# Side-chain preferences of an antibody Fv designed against baseplate protein GpW

The target is the baseplate assembly protein GpW from an Enterobacterales prophage: MSTGYTGMNHAGYGTLTDIDHLNQSITDIILTPEGSRVMRREYGSNLPALLDSPANEITRLRCMSAAVIAITRWEPRVAINSVDLTWRNNGSAVLSMSYLIVSTMQSASISVDIQGGKDADN

The starting binder is an antibody Fv: VH: QVQLLESGGKLVKPGGSLRLSCAASGFTFSDYNMIWIRQAPGKGLEWISYINSNGILDIYADSLMGRFTISRDNAKNSLYLQMNSLRTEDTAVYYCARVESLYRGGRVTSYIADHWGQGTLVTVSS VL: DIVMTQSPLSLPVTPGEPASISCRSSQSLVTSDGDNSLEWYLQKPGQSPQLLIYLASNRASGVPDRFSGSGSGTDFTLKISRVEAEDAGVYYCMQMYKVPITFGGGTKVEIK

Backbone model:
């Protein structure tokens, strides 16, 4: 899939319904373990696997970095402003992200609940 | 009967904070996206913020400069607007509105704001 | 941003006469499915806005058939075939097609 830079005037997003689909794409990238897709083994993020690690500051920084890398790679329609990760009592996490939609310069924020990747054998 | 009831509007000083609530009844709140709109006295309508039905996505008008936060609690059928660093220009009646999704072939193709609350007045003055 | 421009700003109307309100958008409001993503609202004095027309031409539930919407692309019209006293208020067009969500400046309909 080509990036969106060339021909950005023709990018198929900027509508409110497309922004909701964009949110779903970002969520899917974050929650899909790398290597779990038969057709695109590189697709996804390392966040589910990282949540198997202890819930400490090193792991938090690694998760935030993994989110930025995955979104930058797989979702060219956004420019990330900030990322934060908050641990929950059960070892899961909430990833919060603010971003700009490149075509419209509109700001948006998401919060995604992330479960560890132990269940993602395939 | 779809009902939306805003509350929490009052007089606050510039620089202050205020949290508005919107109580929903008569429909399955968790199925609907929601928006906040405001109307300064004697003026037109201005969109403030949007939140999707599961609360994962929130979007804001640029003029808010990060001072407002939309949120929802689907278990309590409630929508919220946290307003910080209030300015006199924020004086307005604040409305919540329900966003209905319109479908073609099982996918959402359009949104409409089909029901509005009665509004709550926020006054920001010394 | 999609700028919504209404005309006229004020519309005095004799009861029983027709009224026509124009809304123009700075960009096309046609979706990929061919729908015109434009809504009309009425705000009666002292009340919140209420939906009249959605997708340019569909009447909302409970709206009298004297209200009709038409137009496409960037030019839209709300018509009231026979104005009644209860139709007084400010009419707004609105688009939720693109972010930011935007409204027209309003048309005040006064009954004379």
């Amino acid at each position: 899939m080509s990036t969106g830079y060339t021909g950005m005037n023709h990018a198929g997003y900027g509508t409110l319904t497309d922004i909701d689909h964009l949110n779903q794409s970002i969520t899917d990238i974050i929650l899909t373990p790398e290597g779990s897709r038969v057709m695109r083994r590189e697709y996804g993020s390392n966040l589910p696997a990282l949540l198997d690690s202890p819930a400490n500051e090193i792991t938090r920084l690694r998760c935030m970095s993994a989110a930025v890398i995955a979104i930058t790679r797989w979702e060219p329609r956004v420019a990330i402003n900030s990322v934060d990760l908050t641990w929950r009592n059960n070892g899961s996490a909430v990833l919060s992200m603010s971003y700009l939609i490149v075509s419209t310069m509109q700001s948006a924020s998401i919060s995604v609940d992330i479960q560890g990747g132990k269940d993602a054998d395939n | 009967q779809v009902q939306l009831l805003e509350s929490g509007g009052k007089l606050v000083k510039p620089g202050g904070s205020l949290r508005l609530s919107c109580a929903a009844s008569g429909f399955t709140f968790s199925d609907y996206n929601m928006i906040w709109i405001r109307q300064a006295p004697g003026k037109g309508l201005e969109w403030i913020s949007y939140i999707n039905s599961n609360g994962i996505l929130d979007i804001y008008a640029d003029s808010l400069m990060g001072r407002f936060t939309i949120s929802r609690d689907n278990a309590k059928n409630s929508l919220y607007l946290q307003m910080n660093s209030l300015r006199t220009e924020d004086t307005a009646v604040y409305y919540c509105a329900r966003v209905e999704s319109l479908y073609r072939g099982g996918r959402v193709t359009s949104y409409i704001a089909d029901h509005w609350g009665q509004g709550t007045l926020v006054t920001v003055s010394s | 941003d999609i700028v919504m421009t209404q005309s006229p700003l004020s519309l005095p109307v004799t009861p029983g006469e027709p009224a026509s309100i124009s809304c123009r958008s700075s960009q096309s409001l046609v979706t990929s499915d061919g729908d015109n993503s434009l809504e009309w609202y009425l705000q009666k004095p002292g009340q919140s806005p209420q939906l009249l027309i959605y997708l340019a031409s569909n009447r909302a539930s409970g709206v009298p058939d004297r209200f009709s919407g038409s137009g496409s692309g960037t030019d839209f019209t709300l018509k009231i075939s026979r104005v009644e006293a209860e139709d007084a208020g400010v009419y707004y067009c609105m688009q939720m097609y693109k972010v930011p969500i935007t409204f027209g400046g309003g048309t005040k309909v006064e009954i004379k």

The site comprises a target helix bearing L16, T17, I19, D20 and N23, the loop preceding it, and a strand running from Q106 to S111. Heavy-chain CDR-H2 pairs with the strand through backbone hydrogen bonds and rests against the helix. CDR-H3 also meets the helix, while light-chain CDR-L3 covers its junction with the loop. Numbering is sequential along each chain and follows no antibody convention.

All structures and outcomes here are computed predictions, not measurements. Each candidate is made from the running best, initially the starting binder, and is compared with it.

## 1. Heavy-chain N33Y

Heavy-chain N33, in CDR-H1, only grazes target D20. Introduced into this binder, N33Y is a predicted setback for binding. The candidate cannot be placed confidently on the target, so its contacts are unknown, although the larger ring may crowd the space around that aspartate.

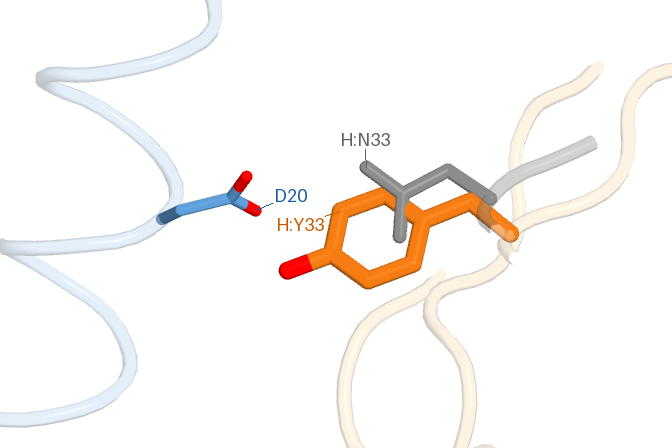
Heavy-chain N33Y near target D20, with the old side chain in gray, the new one in orange and the target in blue. The close-ups each come from a single predicted structure, whose polar contacts are dashed; the description keeps to bonds found in a majority of the models.

## 2. Heavy-chain I56T

In CDR-H2, heavy-chain I56 lies against target I110 and shares a backbone hydrogen bond with target S111. With I56T, modelled binding improves, and this candidate becomes the running best.

Threonine keeps the backbone bond and trades the packing for a hydrogen bond to target N23, while heavy-chain D58 loses its packing against target S109. The benefit plausibly comes from offering the helix a hydroxyl while retaining a compact, β-branched shape suited to strand pairing.

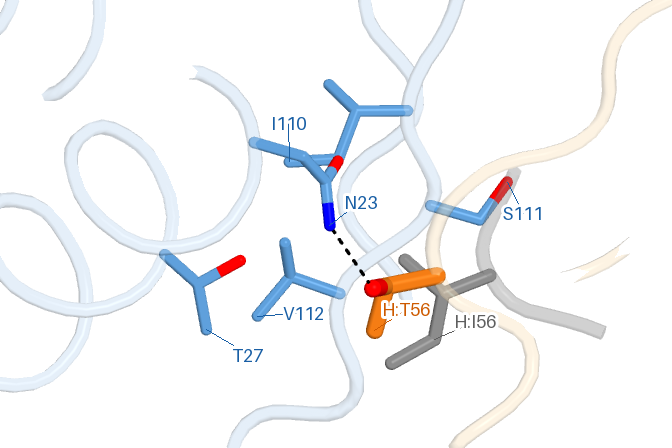
Heavy-chain I56T among target N23, T27, I110 and S111.

## 3. Heavy-chain Y111N

Heavy-chain Y111, in CDR-H3, covers target L16, T17 and D20 and hydrogen-bonds to the aspartate. The Y111N variant is expected to bind the target far worse. No reliable arrangement of the complex emerges, but asparagine is probably too small to replace a ring that supplies both a broad surface and a polar tip.

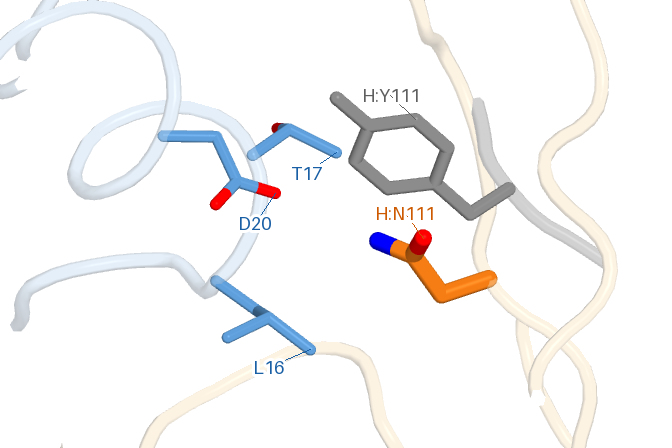
Heavy-chain Y111N beside target L16, T17 and D20.

## 4. Heavy-chain D58Q

Heavy-chain D58, in CDR-H2, now makes only marginal contact with target S109. Set against the running best, the D58Q variant has far superior predicted binding, and the substitution is carried forward.

Glutamine packs against target S109, pairs with its backbone and hydrogen-bonds to target S111. Elsewhere, light-chain V99 gains a backbone hydrogen bond with target G14. The longer, uncharged side chain may reach along the strand more easily, letting the two backbones settle together.

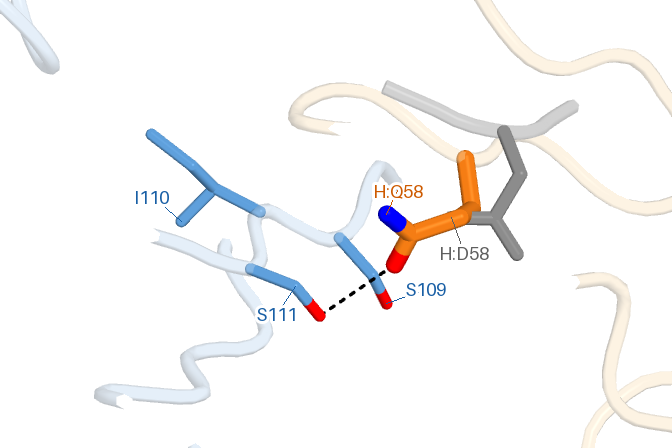
Heavy-chain D58Q alongside target S109, I110 and S111.

## 5. Heavy-chain E100R

Heavy-chain E100, in CDR-H3, has no persistent contact with the target, and E100R reverses its charge. The computed effect is to leave binding about as it is, so the running best stands.

Arginine finds no steady partner either, which may explain the indifference to charge. The bond between light-chain V99 and target G14 disappears without evident cost.

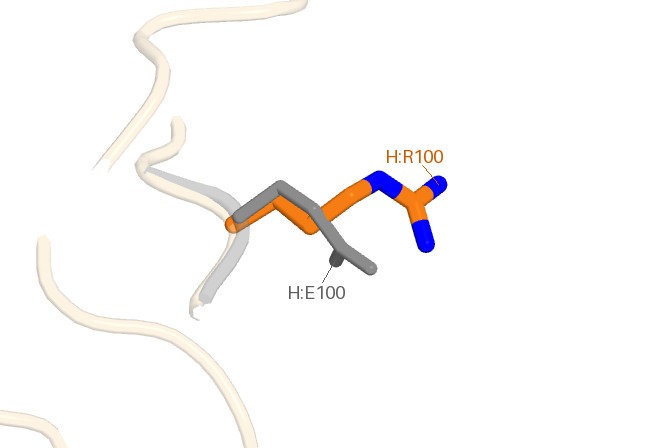
Heavy-chain E100R, with no target residue near enough to draw.

## 6. Light-chain Y97H

Light-chain Y97, in CDR-L3, rests on target T15 and forms a backbone hydrogen bond with target L16. According to the prediction, Y97H leaves binding essentially unaffected, and it is not retained. Histidine loses the packing but preserves the bond, suggesting that the main chain matters more here than the ring.

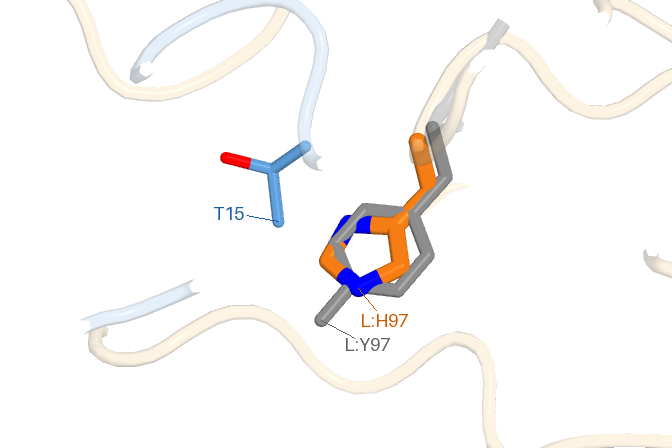
Light-chain Y97H next to target T15.

## 7. Heavy-chain V108P

Heavy-chain V108, in CDR-H3, just brushes target T17. In this binder, V108P is a neutral change for predicted binding and is set aside. Proline makes the same faint contact, and light-chain V99 again loses its bond to target G14. This peripheral position appears to tolerate a more constrained backbone.

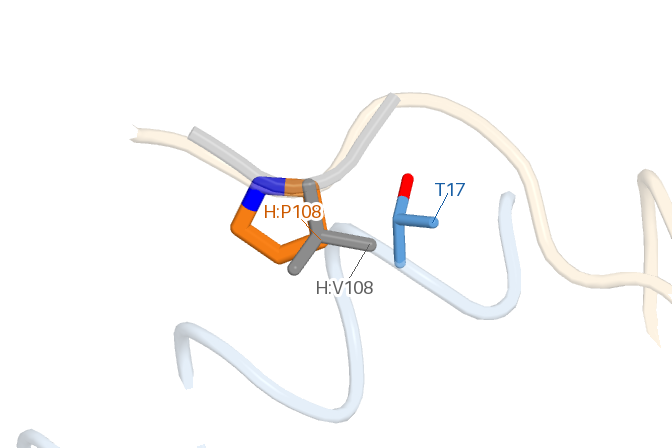
Heavy-chain V108P near target T17.

## 8. Heavy-chain T56I, L57A and V108P

Heavy-chain T56 hydrogen-bonds to target N23 and S111, its CDR-H2 neighbour L57 sits against target I19, D20 and N23, and heavy-chain V108 skims target T17. With T56I, L57A and V108P together, modelled binding deteriorates sharply.

Isoleucine packs along the strand but lacks the bond to target N23, alanine keeps only the N23 contact, and proline lightly touches target T17 and H21. Undoing the earlier threonine gain probably contributes, as may uncovering the helix, but the alanine's share is not isolated.

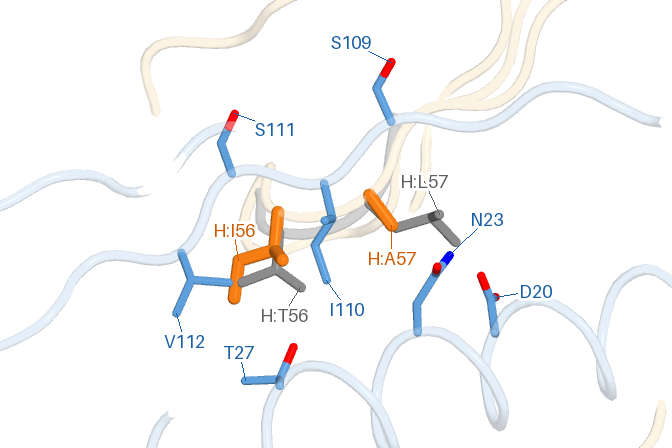
Heavy-chain T56I and L57A with target D20, N23, T27 and S109 to V112.

## 9. Heavy-chain S101G and V108P with light-chain K98Y

In CDR-H3, heavy-chain S101 has no stable target contact and V108 scarcely reaches target T17. Light-chain K98, in CDR-L3, lies against target G14 and T15. The variant combining S101G, V108P and K98Y is predicted to bind better, and all three substitutions enter the running best.

The new tyrosine packs against target Y13 and T15. Target Y13 also gains a backbone hydrogen bond with light-chain D1 and packing from light-chain I2, both framework residues. Glycine and proline add no contacts. Enclosure of the target's aromatic ring is a plausible explanation, although a change in CDR-H3 flexibility cannot be excluded.

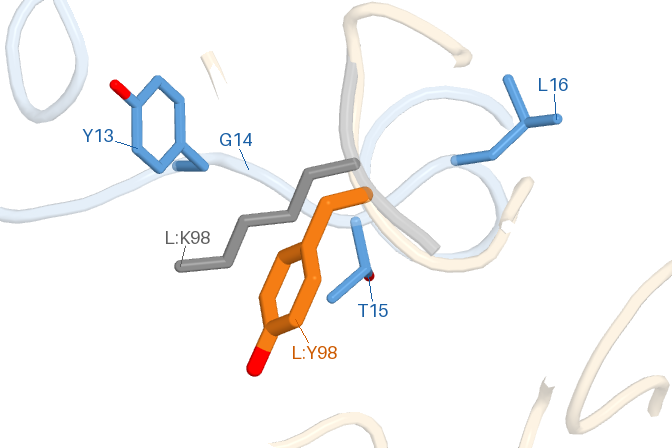
Light-chain K98Y beside target Y13, G14, T15 and L16.

## 10. Heavy-chain G55I

Heavy-chain G55, in CDR-H2, makes glancing contact with target S111. Compared with the running best, the G55I variant shows far inferior computed binding.

Isoleucine makes no lasting contact. Heavy-chain T56 loses its backbone pairing with target S111, and its hydrogen bond to target N23 gives way to one involving backbone. Heavy-chain Q58 also stops packing against target S109. Glycine probably permits a loop shape that a bulky, branched residue resists.

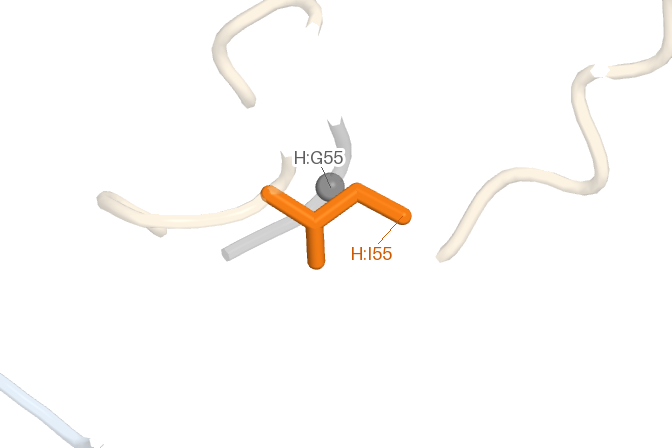
Heavy-chain G55I, with the previous binder overlaid on the new pose and no target residue close enough to show.

## 11. Heavy-chain T56N

Heavy-chain T56 links target N23 on the helix to the backbone of target S111 on the strand. What T56N does to predicted binding is weaken it.

Asparagine retains both hydrogen bonds and adds another to target T27, so the contacts do not explain the loss. Threonine's stronger preference for an extended backbone may matter.

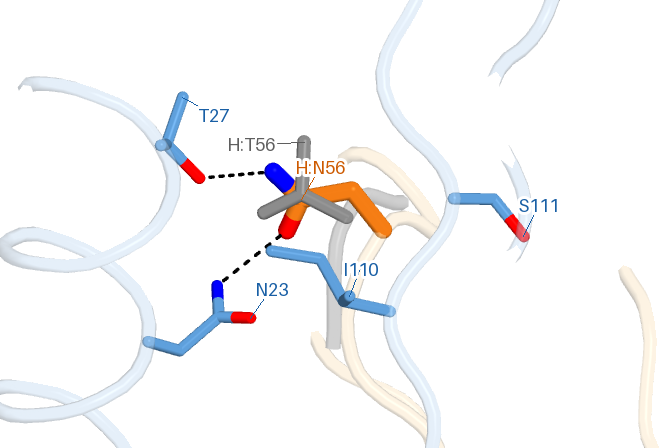
Heavy-chain T56N among target N23, T27, I110 and S111.

## 12. Heavy-chain T56S, L57N and Y111F

Heavy-chain T56 bonds to target N23 and S111, heavy-chain L57 covers target I19, D20 and N23, and heavy-chain Y111 spans target L16, T17 and D20. In the modelled complex, T56S, L57N and Y111F together greatly decrease binding.

Serine loses the bond to target N23, and phenylalanine keeps its packing but cannot hydrogen-bond to target D20. Asparagine bonds to both of those residues yet abandons target I19, while heavy-chain Q58 loses its pairing and packing with target S109. The new polar contacts apparently fail to compensate, though no single substitution can be blamed.

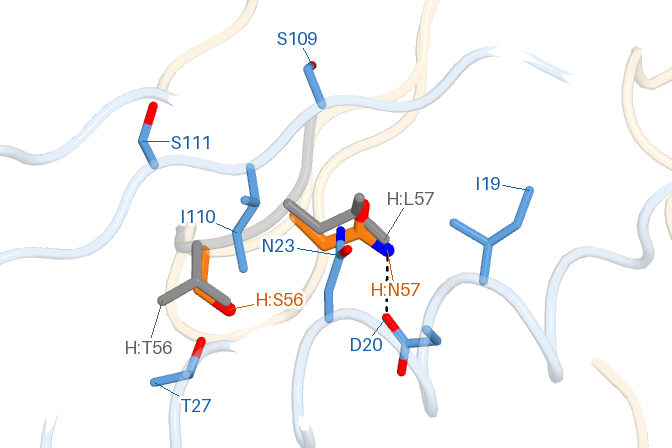
Heavy-chain L57N and T56S with target I19, D20, N23 and S109 to S111.

## 13. Heavy-chain L57M

Heavy-chain L57 fits against target I19, D20 and N23, and L57M preserves its hydrophobic character. Introduced alone, the substitution is a large setback for expected binding.

Methionine touches the same residues, leaving the decline unexplained by contacts. Branched leucine may fit this surface more closely than a flexible, linear side chain.

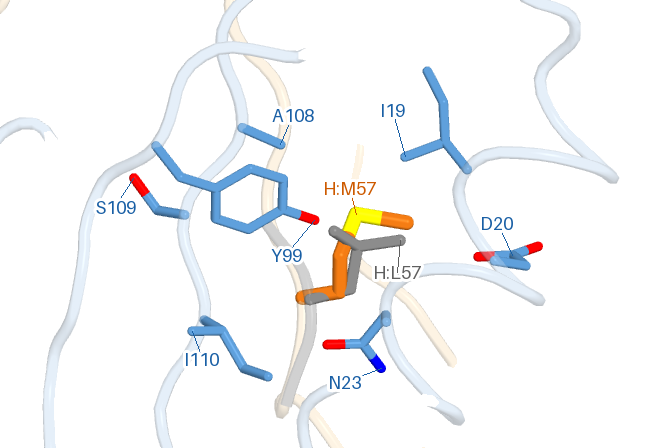
Heavy-chain L57M with target I19, D20, N23, Y99 and A108.

## 14. Heavy-chain P108Y and Y111K with light-chain Y98H

Heavy-chain P108 grazes target T17, heavy-chain Y111 covers target L16, T17 and D20, and light-chain Y98 meets target Y13 and T15. With P108Y, Y111K and Y98H, predicted binding falls below that of the running best.

The new tyrosine stays peripheral. Lysine forms a salt bridge with target D20 but packs only against target L16, and heavy-chain Y50 loses its bond to the aspartate. Histidine merely brushes target G14 and T15, and the light-chain contacts with target Y13 vanish. Together, these losses seem to outweigh new contacts from heavy-chain I59 and Y60 to target Q106.

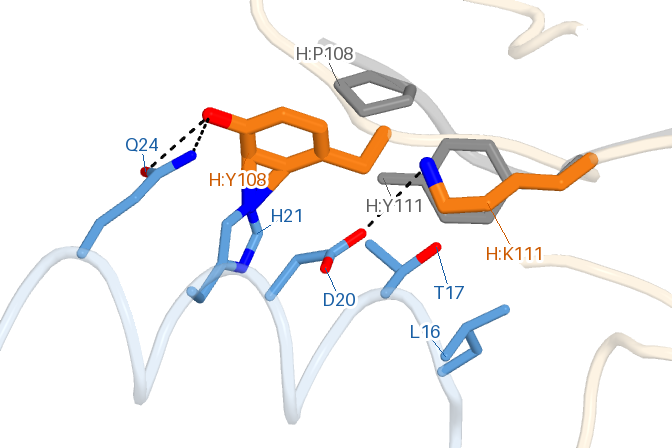
Heavy-chain Y111K and P108Y near target L16, T17, D20 and H21.

## 15. Heavy-chain Y50R

Heavy-chain Y50, in CDR-H2, presses against target L16 and D20 and hydrogen-bonds to the latter. The Y50R variant is predicted to bind much worse.

Arginine keeps the leucine contact and forms a salt bridge with target D20, while light-chain M96 gains packing against target L16. The charge pair may not repay the cost of shedding water and giving up a rigid aromatic surface.

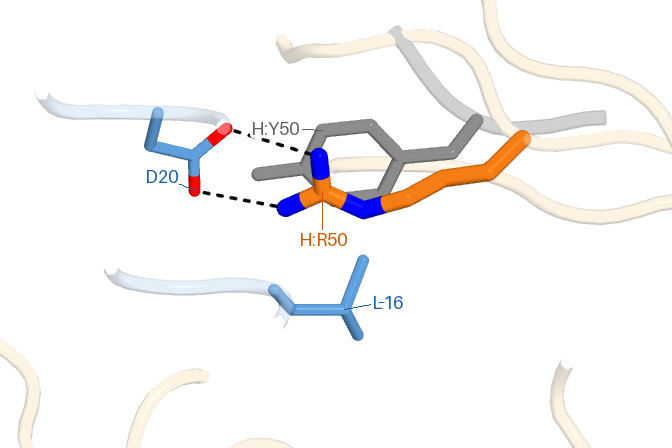
Heavy-chain Y50R beside target L16 and D20.

## 16. Heavy-chain L57F and Y111N with light-chain V99I

Heavy-chain L57 and Y111 together cover target L16, T17, I19, D20 and N23. Light-chain V99, in CDR-L3, packs against target L16 and I19 and hydrogen-bonds to target G14 and Q106. Set against the running best, the variant with L57F, Y111N and V99I has far inferior modelled binding.

Phenylalanine reaches target Y99 and A108 but leaves D20, asparagine retains only target L16, and isoleucine exchanges the bond to target Q106 for packing. Heavy-chain T56 loses its bond to target N23, and heavy-chain Q58 trades packing for a hydrogen bond at target S109. Y111N, already damaging alone, probably contributes, but the other effects cannot be separated.

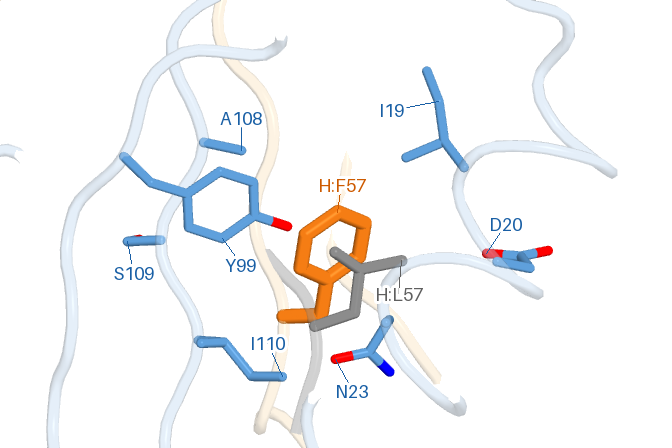
Heavy-chain L57F among target I19, D20, N23, Y99 and A108.

## The best design and what GpW favors

Candidate 9 is the overall best and is predicted to bind far better than the start, with a confidently modelled interface. It carries heavy-chain I56T, D58Q, S101G and V108P, and light-chain K98Y.

Its sequence is: VH: QVQLLESGGKLVKPGGSLRLSCAASGFTFSDYNMIWIRQAPGKGLEWISYINSNGTLQIYADSLMGRFTISRDNAKNSLYLQMNSLRTEDTAVYYCARVEGLYRGGRPTSYIADHWGQGTLVTVSS VL: DIVMTQSPLSLPVTPGEPASISCRSSQSLVTSDGDNSLEWYLQKPGQSPQLLIYLASNRASGVPDRFSGSGSGTDFTLKISRVEAEDAGVYYCMQMYYVPITFGGGTKVEIK

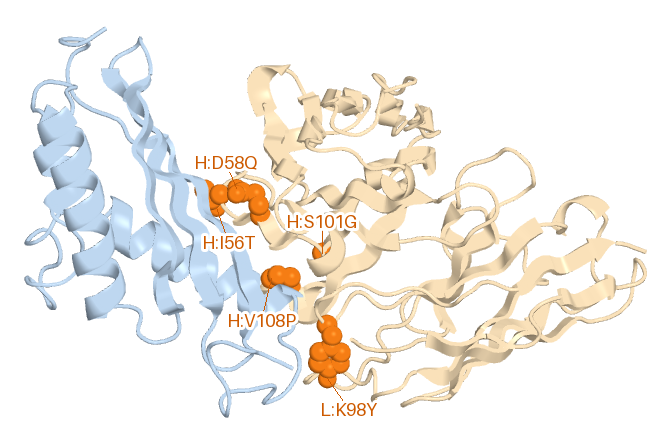
The whole final complex, with the target in pale blue, the binder in pale orange and side chains that differ from the start as orange spheres.

The predictions favor a CDR-H2 that holds the target's strand and helix together. On the heavy chain, this means a flexible glycine at 55, a small, branched, polar threonine at 56, a closely fitting leucine at 57 and a long, neutral glutamine at 58. Around target L16 and D20, they favor tyrosines at heavy-chain 50 and 111, each combining a packing surface with a hydrogen bond.

On the light chain, the favored design anchors the start of the helix through the backbone at 97 and a hydrophobic valine at 99. Tyrosine at 98 extends the interface to target Y13, although its support comes only from combined substitutions. Heavy-chain 100 and 108 and light-chain 97 tolerate the single replacements examined.

The predictions argue against bulk at heavy-chain 33 or 55, against reshaping heavy-chain L57, and against exchanging the helix-facing tyrosines for small or positively charged residues. At this site, an added hydrogen bond or salt bridge appears to count for less than preserving close packing and backbone pairing.